# Side-chain replacements in a minibinder for holo-[acyl-carrier-protein] synthase

The target is holo-[acyl-carrier-protein] synthase from Thermus thermophilus.

Target sequence: MIVALGADLVEIARVERLLSRHGERALRRLFHEEEVAYALARQNPFPSLAARLAAKEAFQKCWPESLSWKEVWVGMEGKRPALRFAPRIEARMAEEGLFAHLSLSHERSHALAVVVLEARARGGG

Starting binder: DKIIRVKLIVDPEKITASEIAEKVAEPIKEALEKGLTLVGPPELKYKNGSIAEITMNFKPAKQ

Predicted complex (target, then binder):
Amino acid sequence: MIVALGADLVEIARVERLLSRHGERALRRLFHEEEVAYALARQNPFPSLAARLAAKEAFQKCWPESLSWKEVWVGMEGKRPALRFAPRIEARMAEEGLFAHLSLSHERSHALAVVVLEARARGGG
Amino acid sequence: DKIIRVKLIVDPEKITASEIAEKVAEPIKEALEKGLTLVGPPELKYKNGSIAEITMNFKPAKQ
């Protein structure tokens, strides 16, 4: 059953301004290495970075505990983006039977992330 | 400020959780194109323990 839904919008220009002012230090503080590698492979990294930030925020809206920026990140399953989690979060989700579903998109000015948190029957009674 | 509400009726036997994420994204993108922004988290309504309805609330984006 669906137990939570989070959505977040991130202005692409805001991310560009943030990284212009604070450079690589901010990039490494906010994003997982997998996300940085993906974004820097793009001609324009800012839409991809904005989408990844939106994804972290959207998942945080589904999660009762405060998360650090690198505890949730976007990886790729083939050509499809999917959420990845630090071991402590992954273990908690497995214990609770929770699965996260991600939709990423952007338009000219904003990146959008939608996260759906699904609970399946707890394992093994 | 006027709140514009969009409701999605969902049948969890016909649509997956992943498809729901995409279906929610569509009206949000359309609203952005019309100069609206999302107000608060989407609201979920359940029937018989399954999701049945998702409501998104929008307002004009500040100019």

Every structure here, and every rise, fall or lack of change in affinity, is computed rather than measured.

## p.Ser18Gly and p.Leu32Val

With p.Ser18Gly and p.Leu32Val, predicted affinity stays about level with the starting design, which remains the reference. Both sit in the binder's helix. Glycine gives up most of serine's contact with target His101, while valine, like leucine, rests against target Leu9 and His110.

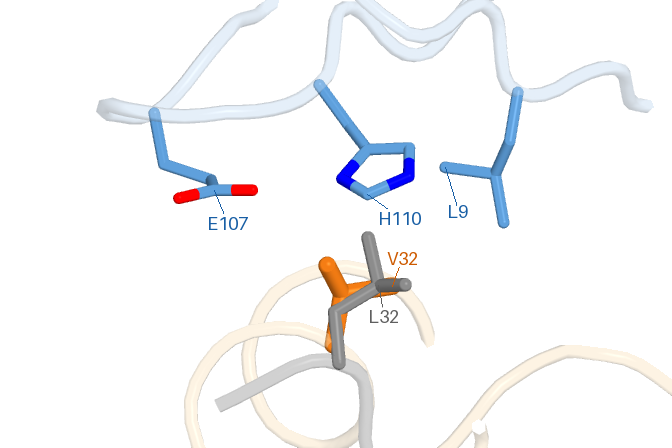
Binder p.Leu32Val, old side chain gray and new orange, with target Leu9, Glu107 and His110 in blue. These views use one predicted model apiece and draw its polar contacts as dashes; only those that persist from model to model count as bonds in the text.

## p.Ala21Gln and p.Leu32Ile

Combining p.Ala21Gln and p.Leu32Ile leaves predicted affinity essentially unchanged. Where alanine only grazes the target's strands, glutamine packs against them and hydrogen-bonds to the backbone of His101 and Val114. However, Ile32 loses target His110, and binder Tyr46 loses its hydrogen bond to target Ile2, so gains and losses may cancel.

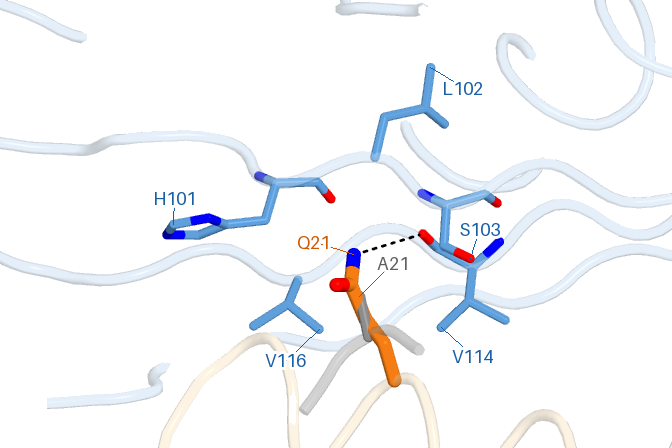
Binder p.Ala21Gln with target His101, Ser103, Val114 and Val116.

## p.Leu32Val

On its own, p.Leu32Val increases predicted affinity, and this mutant becomes the reference. The shorter side chain retains target Leu9 and His110, while binder Ala21 gains packing against target Val116 and binder Ile28 against target Leu9. Perhaps the helix seats better. By inference, p.Ser18Gly cancels this benefit in the first mutant.

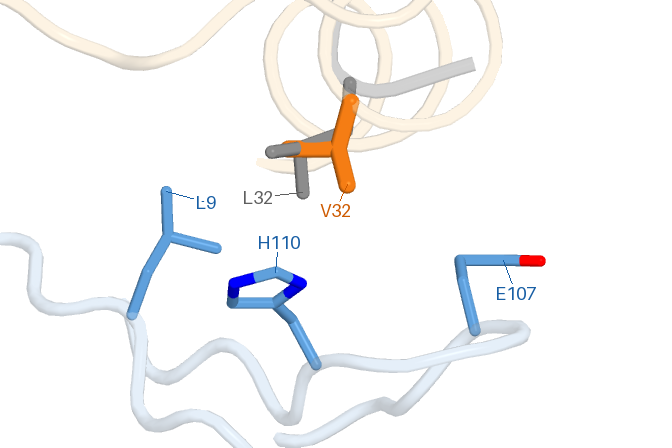
Binder p.Leu32Val beside target Leu9, Glu107 and His110.

## p.Glu22Arg and p.Lys29Arg

Predicted affinity decreases sharply with p.Glu22Arg and p.Lys29Arg, and the binder cannot be placed reliably. In the reference helix, Glu22 hydrogen-bonds to target Ser103, and Lys29 skims target Ser105, Glu107 and Leu112. Reversing the charge at 22 is a plausible cause, though it is not tested alone.

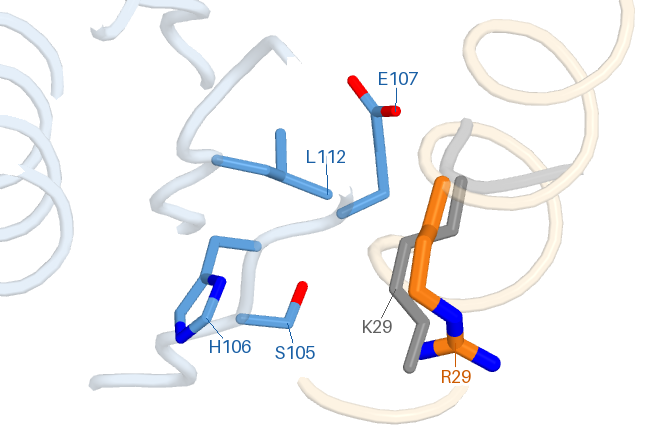
Binder p.Lys29Arg with target Ser105, His106, Glu107 and Leu112.

## p.Ala17Val and p.Val32Lys

The mutant carrying p.Ala17Val and p.Val32Lys shows a large decrease in predicted affinity and no dependable binding mode. At opposite ends of the reference helix, Ala17 fits against target Ile2, His101 and Glu118, and Val32 against target Leu9 and His110. Valine may crowd the first site, or lysine's charge may suit the second poorly.

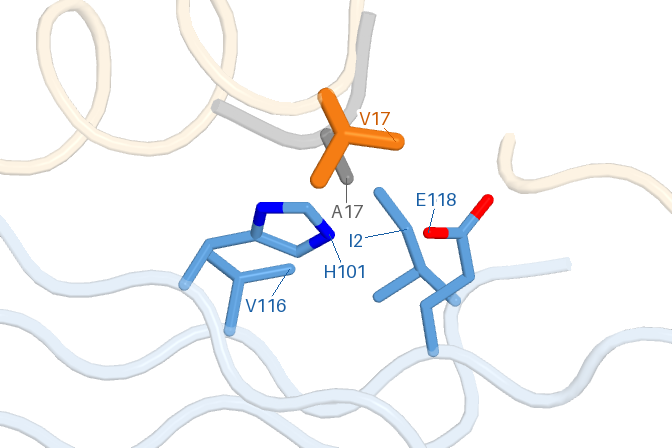
Binder p.Ala17Val with target Ile2, His101, Val116 and Glu118.

## p.Thr37Leu and p.Pro42Ile

Together, p.Thr37Leu and p.Pro42Ile increase predicted affinity, and both are kept. Strand position 37 loses its faint contact with target Leu9, and loop position 42 keeps target Leu5 but leaves Ala7. These contacts hardly explain the gain. Amid some repacking, new hydrogen bonds may help: binder Ser18 to target His101, and binder Tyr46 to the backbone of target Val3.

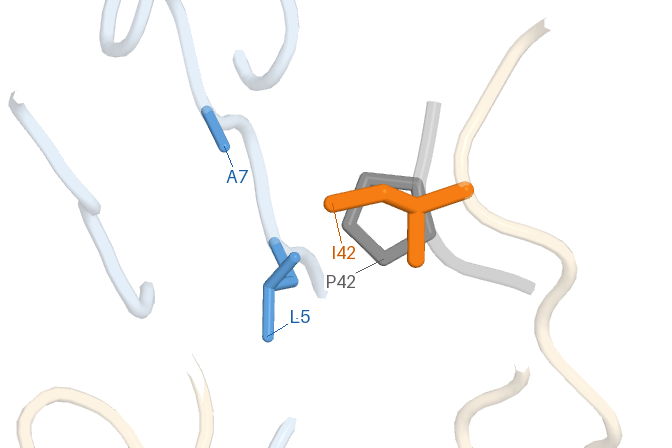
Binder p.Pro42Ile beside target Leu5 and Ala7.

## p.Leu44Ile and p.Ser50Ala

Introducing p.Leu44Ile and p.Ser50Ala greatly decreases predicted affinity, leaving the complex uncertain. On the reference's strands, Leu44 lies against target Leu5, while Ser50 touches target Met1 and hydrogen-bonds to the Ile2 backbone. Isoleucine branches nearer the main chain and alanine lacks a hydroxyl, so either could disturb this fit.

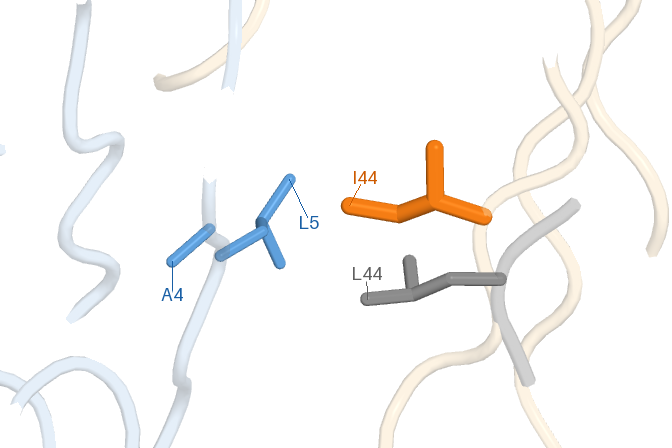
Binder p.Leu44Ile beside target Ala4 and Leu5.

## p.Asn48Asp and p.Ser50Lys

For p.Asn48Asp with p.Ser50Lys, predicted affinity decreases steeply, and no trustworthy complex emerges. The reference's loop residue Asn48 only brushes target Met1. Both mutants lacking Ser50 fare badly, hinting that this small polar residue matters beside target Ile2, although each carries a second replacement.

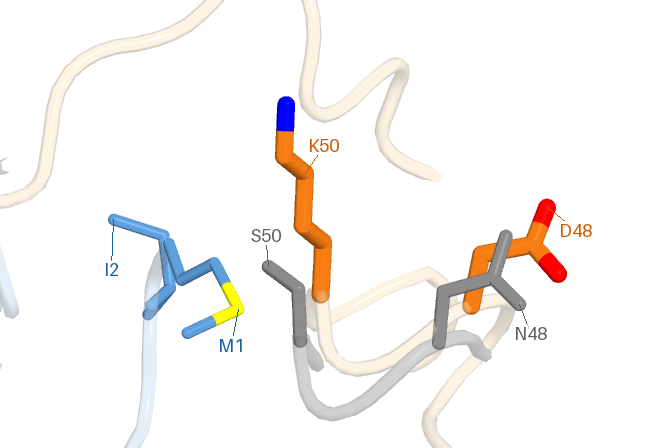
Binder p.Ser50Lys and p.Asn48Asp, laid onto the earlier design's pose, with target Met1 and Ile2.

## p.Pro27Glu and p.Leu38Met

Predicted affinity increases with p.Pro27Glu and p.Leu38Met, which enter the reference. Neither original residue holds a consistent target contact. Met38 now reaches target Ala7 from its strand, while Glu27 stays clear of the interface. Removing a proline may steady the helix, but the two contributions cannot be separated.

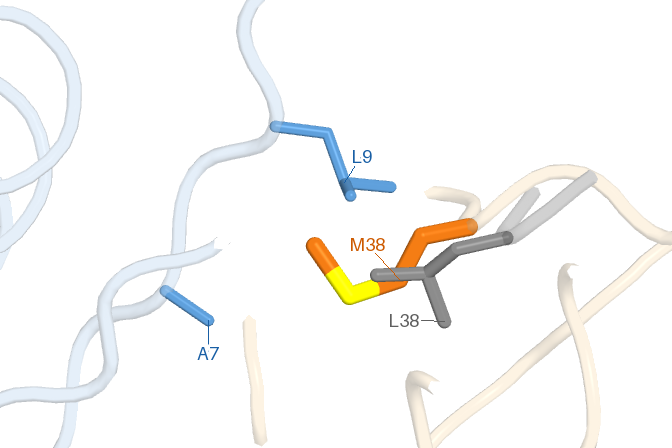
Binder p.Leu38Met with target Ala7 and Leu9.

## p.Val24Trp, p.Ala25Ile, p.Lys29Asn and p.Glu33Lys

A large decrease in predicted affinity follows p.Val24Trp, p.Ala25Ile, p.Lys29Asn and p.Glu33Lys, with no reliable placement of the binder. In the reference helix, Val24 and Ala25 both meet target Val114, whereas 29 and 33 make little or no contact. Extra bulk at 24 and 25 could push the helix off the sheet.

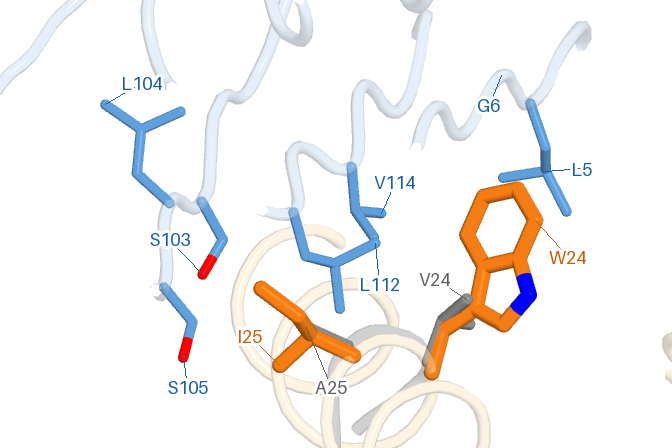
Binder p.Ala25Ile and p.Val24Trp with target Leu5, Ser103, Leu112 and Val114.

## p.Val24Leu, p.Lys29Ala, p.Glu33Lys and p.Tyr46Lys

This mutant combines p.Val24Leu, p.Lys29Ala, p.Glu33Lys and p.Tyr46Lys, and predicted affinity decreases. Leu24 keeps target Val114 and adds Leu5, while binder Ala29 and Lys33 make only glancing contacts. The likeliest cost is on the binder's strand, where Lys46 loses tyrosine's packing against target Met1 and Ile2 and the hydrogen bond to the Ile2 backbone.

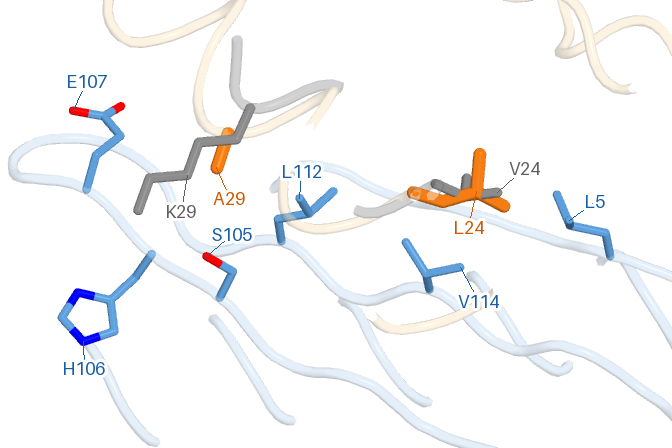
Binder p.Val24Leu and p.Lys29Ala with target Leu5, Ser105, Leu112 and Val114.

## p.Ala17Gln and p.Ala21Ser

Pairing p.Ala17Gln with p.Ala21Ser decreases predicted affinity severely, and the binding mode is unresolved. Reference Ala17 sits against target His101 and Glu118, and Ala21 against target Val116. Since glutamine is accommodated at 21 in an earlier mutant, suspicion falls more on enlarging residue 17.

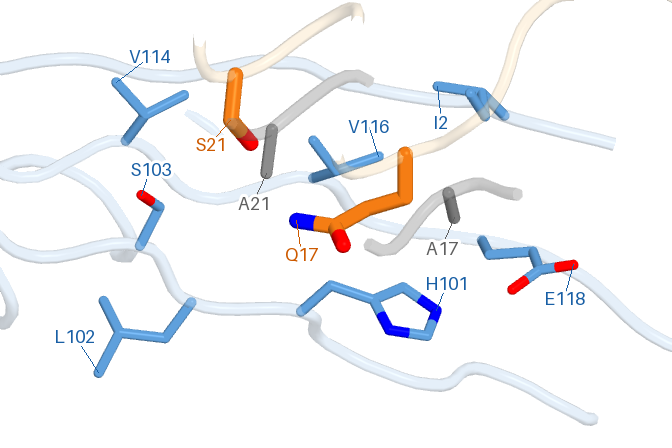
Binder p.Ala17Gln and p.Ala21Ser with target Ile2, His101, Val116 and Glu118.

## p.Ser18Gln and p.Glu22Asp

With p.Ser18Gln and p.Glu22Asp, predicted affinity increases, giving a new reference. In the outgoing one, Ser18 and Glu22 only graze target His101 and Ser103, respectively. The longer Gln18 hydrogen-bonds to the backbone of target Leu102. The shorter Asp22 forms a salt bridge with target Arg80 and a hydrogen bond with Ser103, suggesting a better-placed carboxylate.

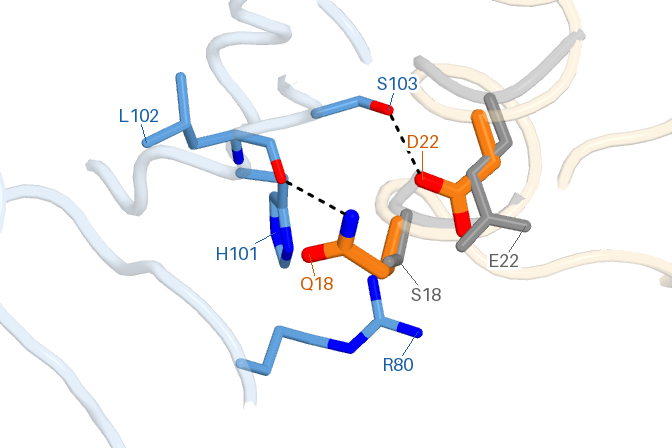
Binder p.Ser18Gln and p.Glu22Asp with target Arg80, His101, Leu102 and Ser103.

## p.Gln18Gly and p.Ile42Ala

Making p.Gln18Gly and p.Ile42Ala decreases predicted affinity sharply. Glycine loses the hydrogen bond to target Leu102, and alanine scarcely reaches target Leu5. New packing elsewhere, against target Ile2, Ala4 and Leu5, apparently does not compensate.

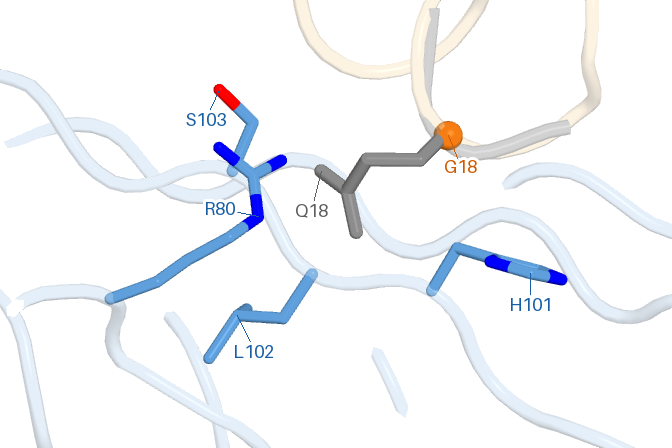
Binder p.Gln18Gly with target Arg80, His101, Leu102 and Ser103.

## p.Ile42Ala

Alone, p.Ile42Ala has no appreciable effect on predicted affinity, and the reference keeps Ile42. Contact with target Leu5 again fades, while binder Ala17, Val32 and Leu44 pick up target Ile2, His110 and Ala4, respectively. This points to p.Gln18Gly as the main liability in the preceding mutant.

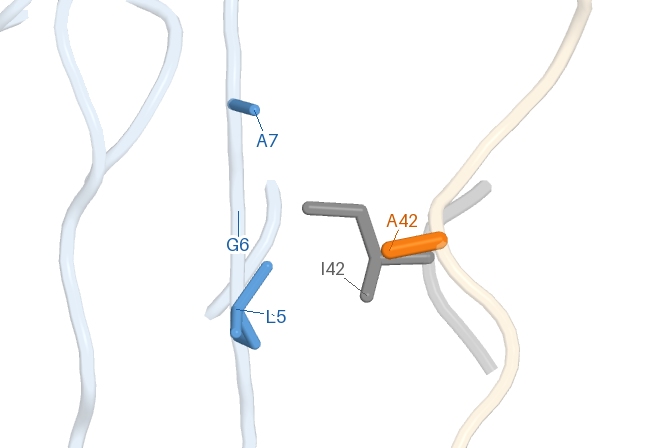
Binder p.Ile42Ala beside target Leu5, Gly6 and Ala7.

## p.Val6Thr and p.Gln18Gly

Predicted affinity decreases when p.Val6Thr accompanies p.Gln18Gly. Strand position 6 has no lasting target contact with either side chain, while Gly18 again forfeits the bond to target Leu102. Glycine also tends to destabilize helices, which would fit its apparent cost when replacing either serine or glutamine.

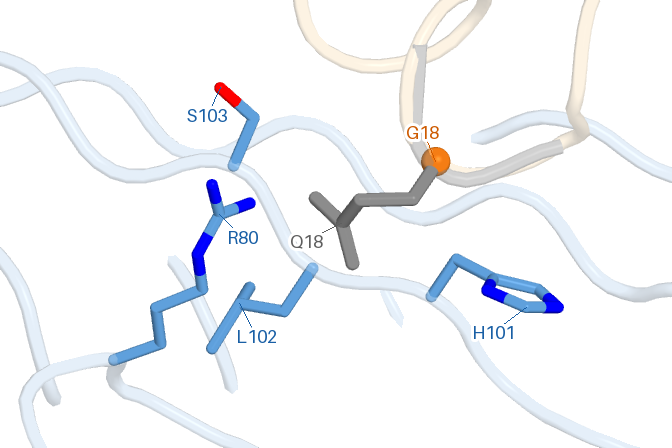
Binder p.Gln18Gly beside target Arg80, His101, Leu102 and Ser103.

## p.Ala17Ser, p.Gln18Ile, p.Ala25Phe and p.Val32Met

Together, p.Ala17Ser, p.Gln18Ile, p.Ala25Phe and p.Val32Met greatly decrease predicted affinity and yield no convincing complex. All four alter the helix's contact face. Isoleucine lacks the amide that could bond to target Leu102, and phenylalanine may be too large against target Val114, but no single replacement can be blamed.

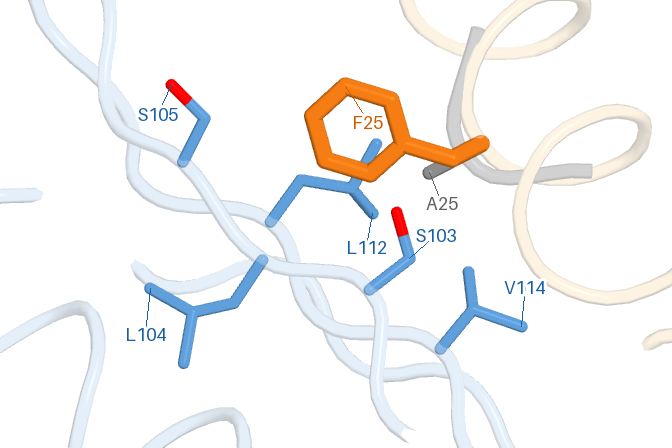
Binder p.Ala25Phe with target Ser103, Ser105, Leu112 and Val114.

## p.Glu13Ser, p.Glu33Lys, p.Met38Leu and p.Ile51Leu

The combination of p.Glu13Ser, p.Glu33Lys, p.Met38Leu and p.Ile51Leu increases predicted affinity and is retained. Strand residue Leu51 gains hydrophobic contact with target Ile2. Lys33 meets target Glu107 as glutamate does, but with a complementary charge. Either could help. Loop position 13 stays off the interface, and restoring Leu38 loosens contact with target Ala7.

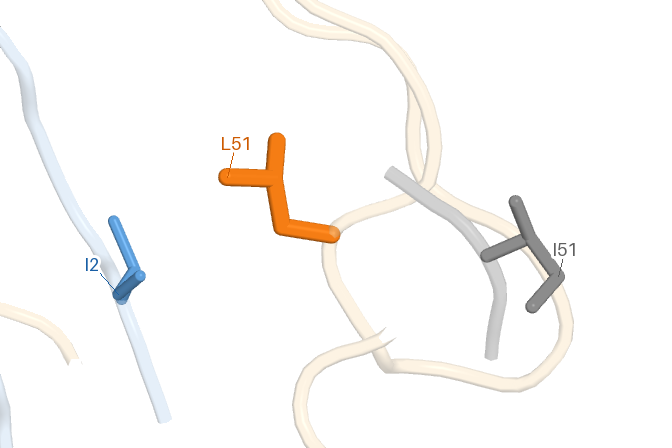
Binder p.Ile51Leu with target Ile2, the old binder laid onto the new pose.

## The final design and the target's preferences

This last mutant is the best overall, with a large increase in predicted affinity over the start. It carries p.Glu13Ser, p.Ser18Gln, p.Glu22Asp, p.Pro27Glu, p.Leu32Val, p.Glu33Lys, p.Thr37Leu, p.Pro42Ile and p.Ile51Leu.

Final binder: DKIIRVKLIVDPSKITAQEIADKVAEEIKEAVKKGLLLVGPIELKYKNGSLAEITMNFKPAKQ

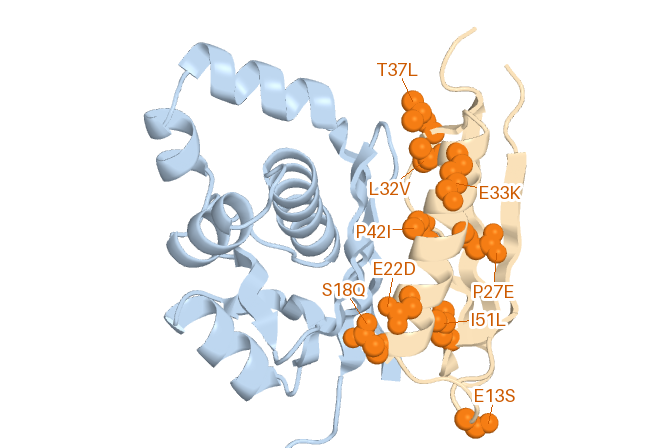
The final complex, target pale blue and binder pale orange, with side chains that differ from the start as orange spheres.

The predictions favor a helix that lays compact nonpolar side chains on the target's sheet: alanine at binder positions 17, 21 and 25, valine at 24 and 32, and isoleucine at 28. Alongside these they favor polar partners, with Gln18 for the backbone of target Leu102, Asp22 for target Arg80 and Ser103, and possibly lysines at 29 and 33 for target Ser105 and Glu107.

Binder Leu44, Tyr46 and Leu51 cover the target's N-terminal strand with hydrophobic packing and a hydrogen bond to its backbone, while position 42 tolerates a smaller side chain. The predictions argue most clearly against glycine at 18. On the evidence of combined replacements only, they also discourage bulk at 17 and 25, tryptophan at 24, positive charge at 22 or 32, and losing Tyr46 or Ser50.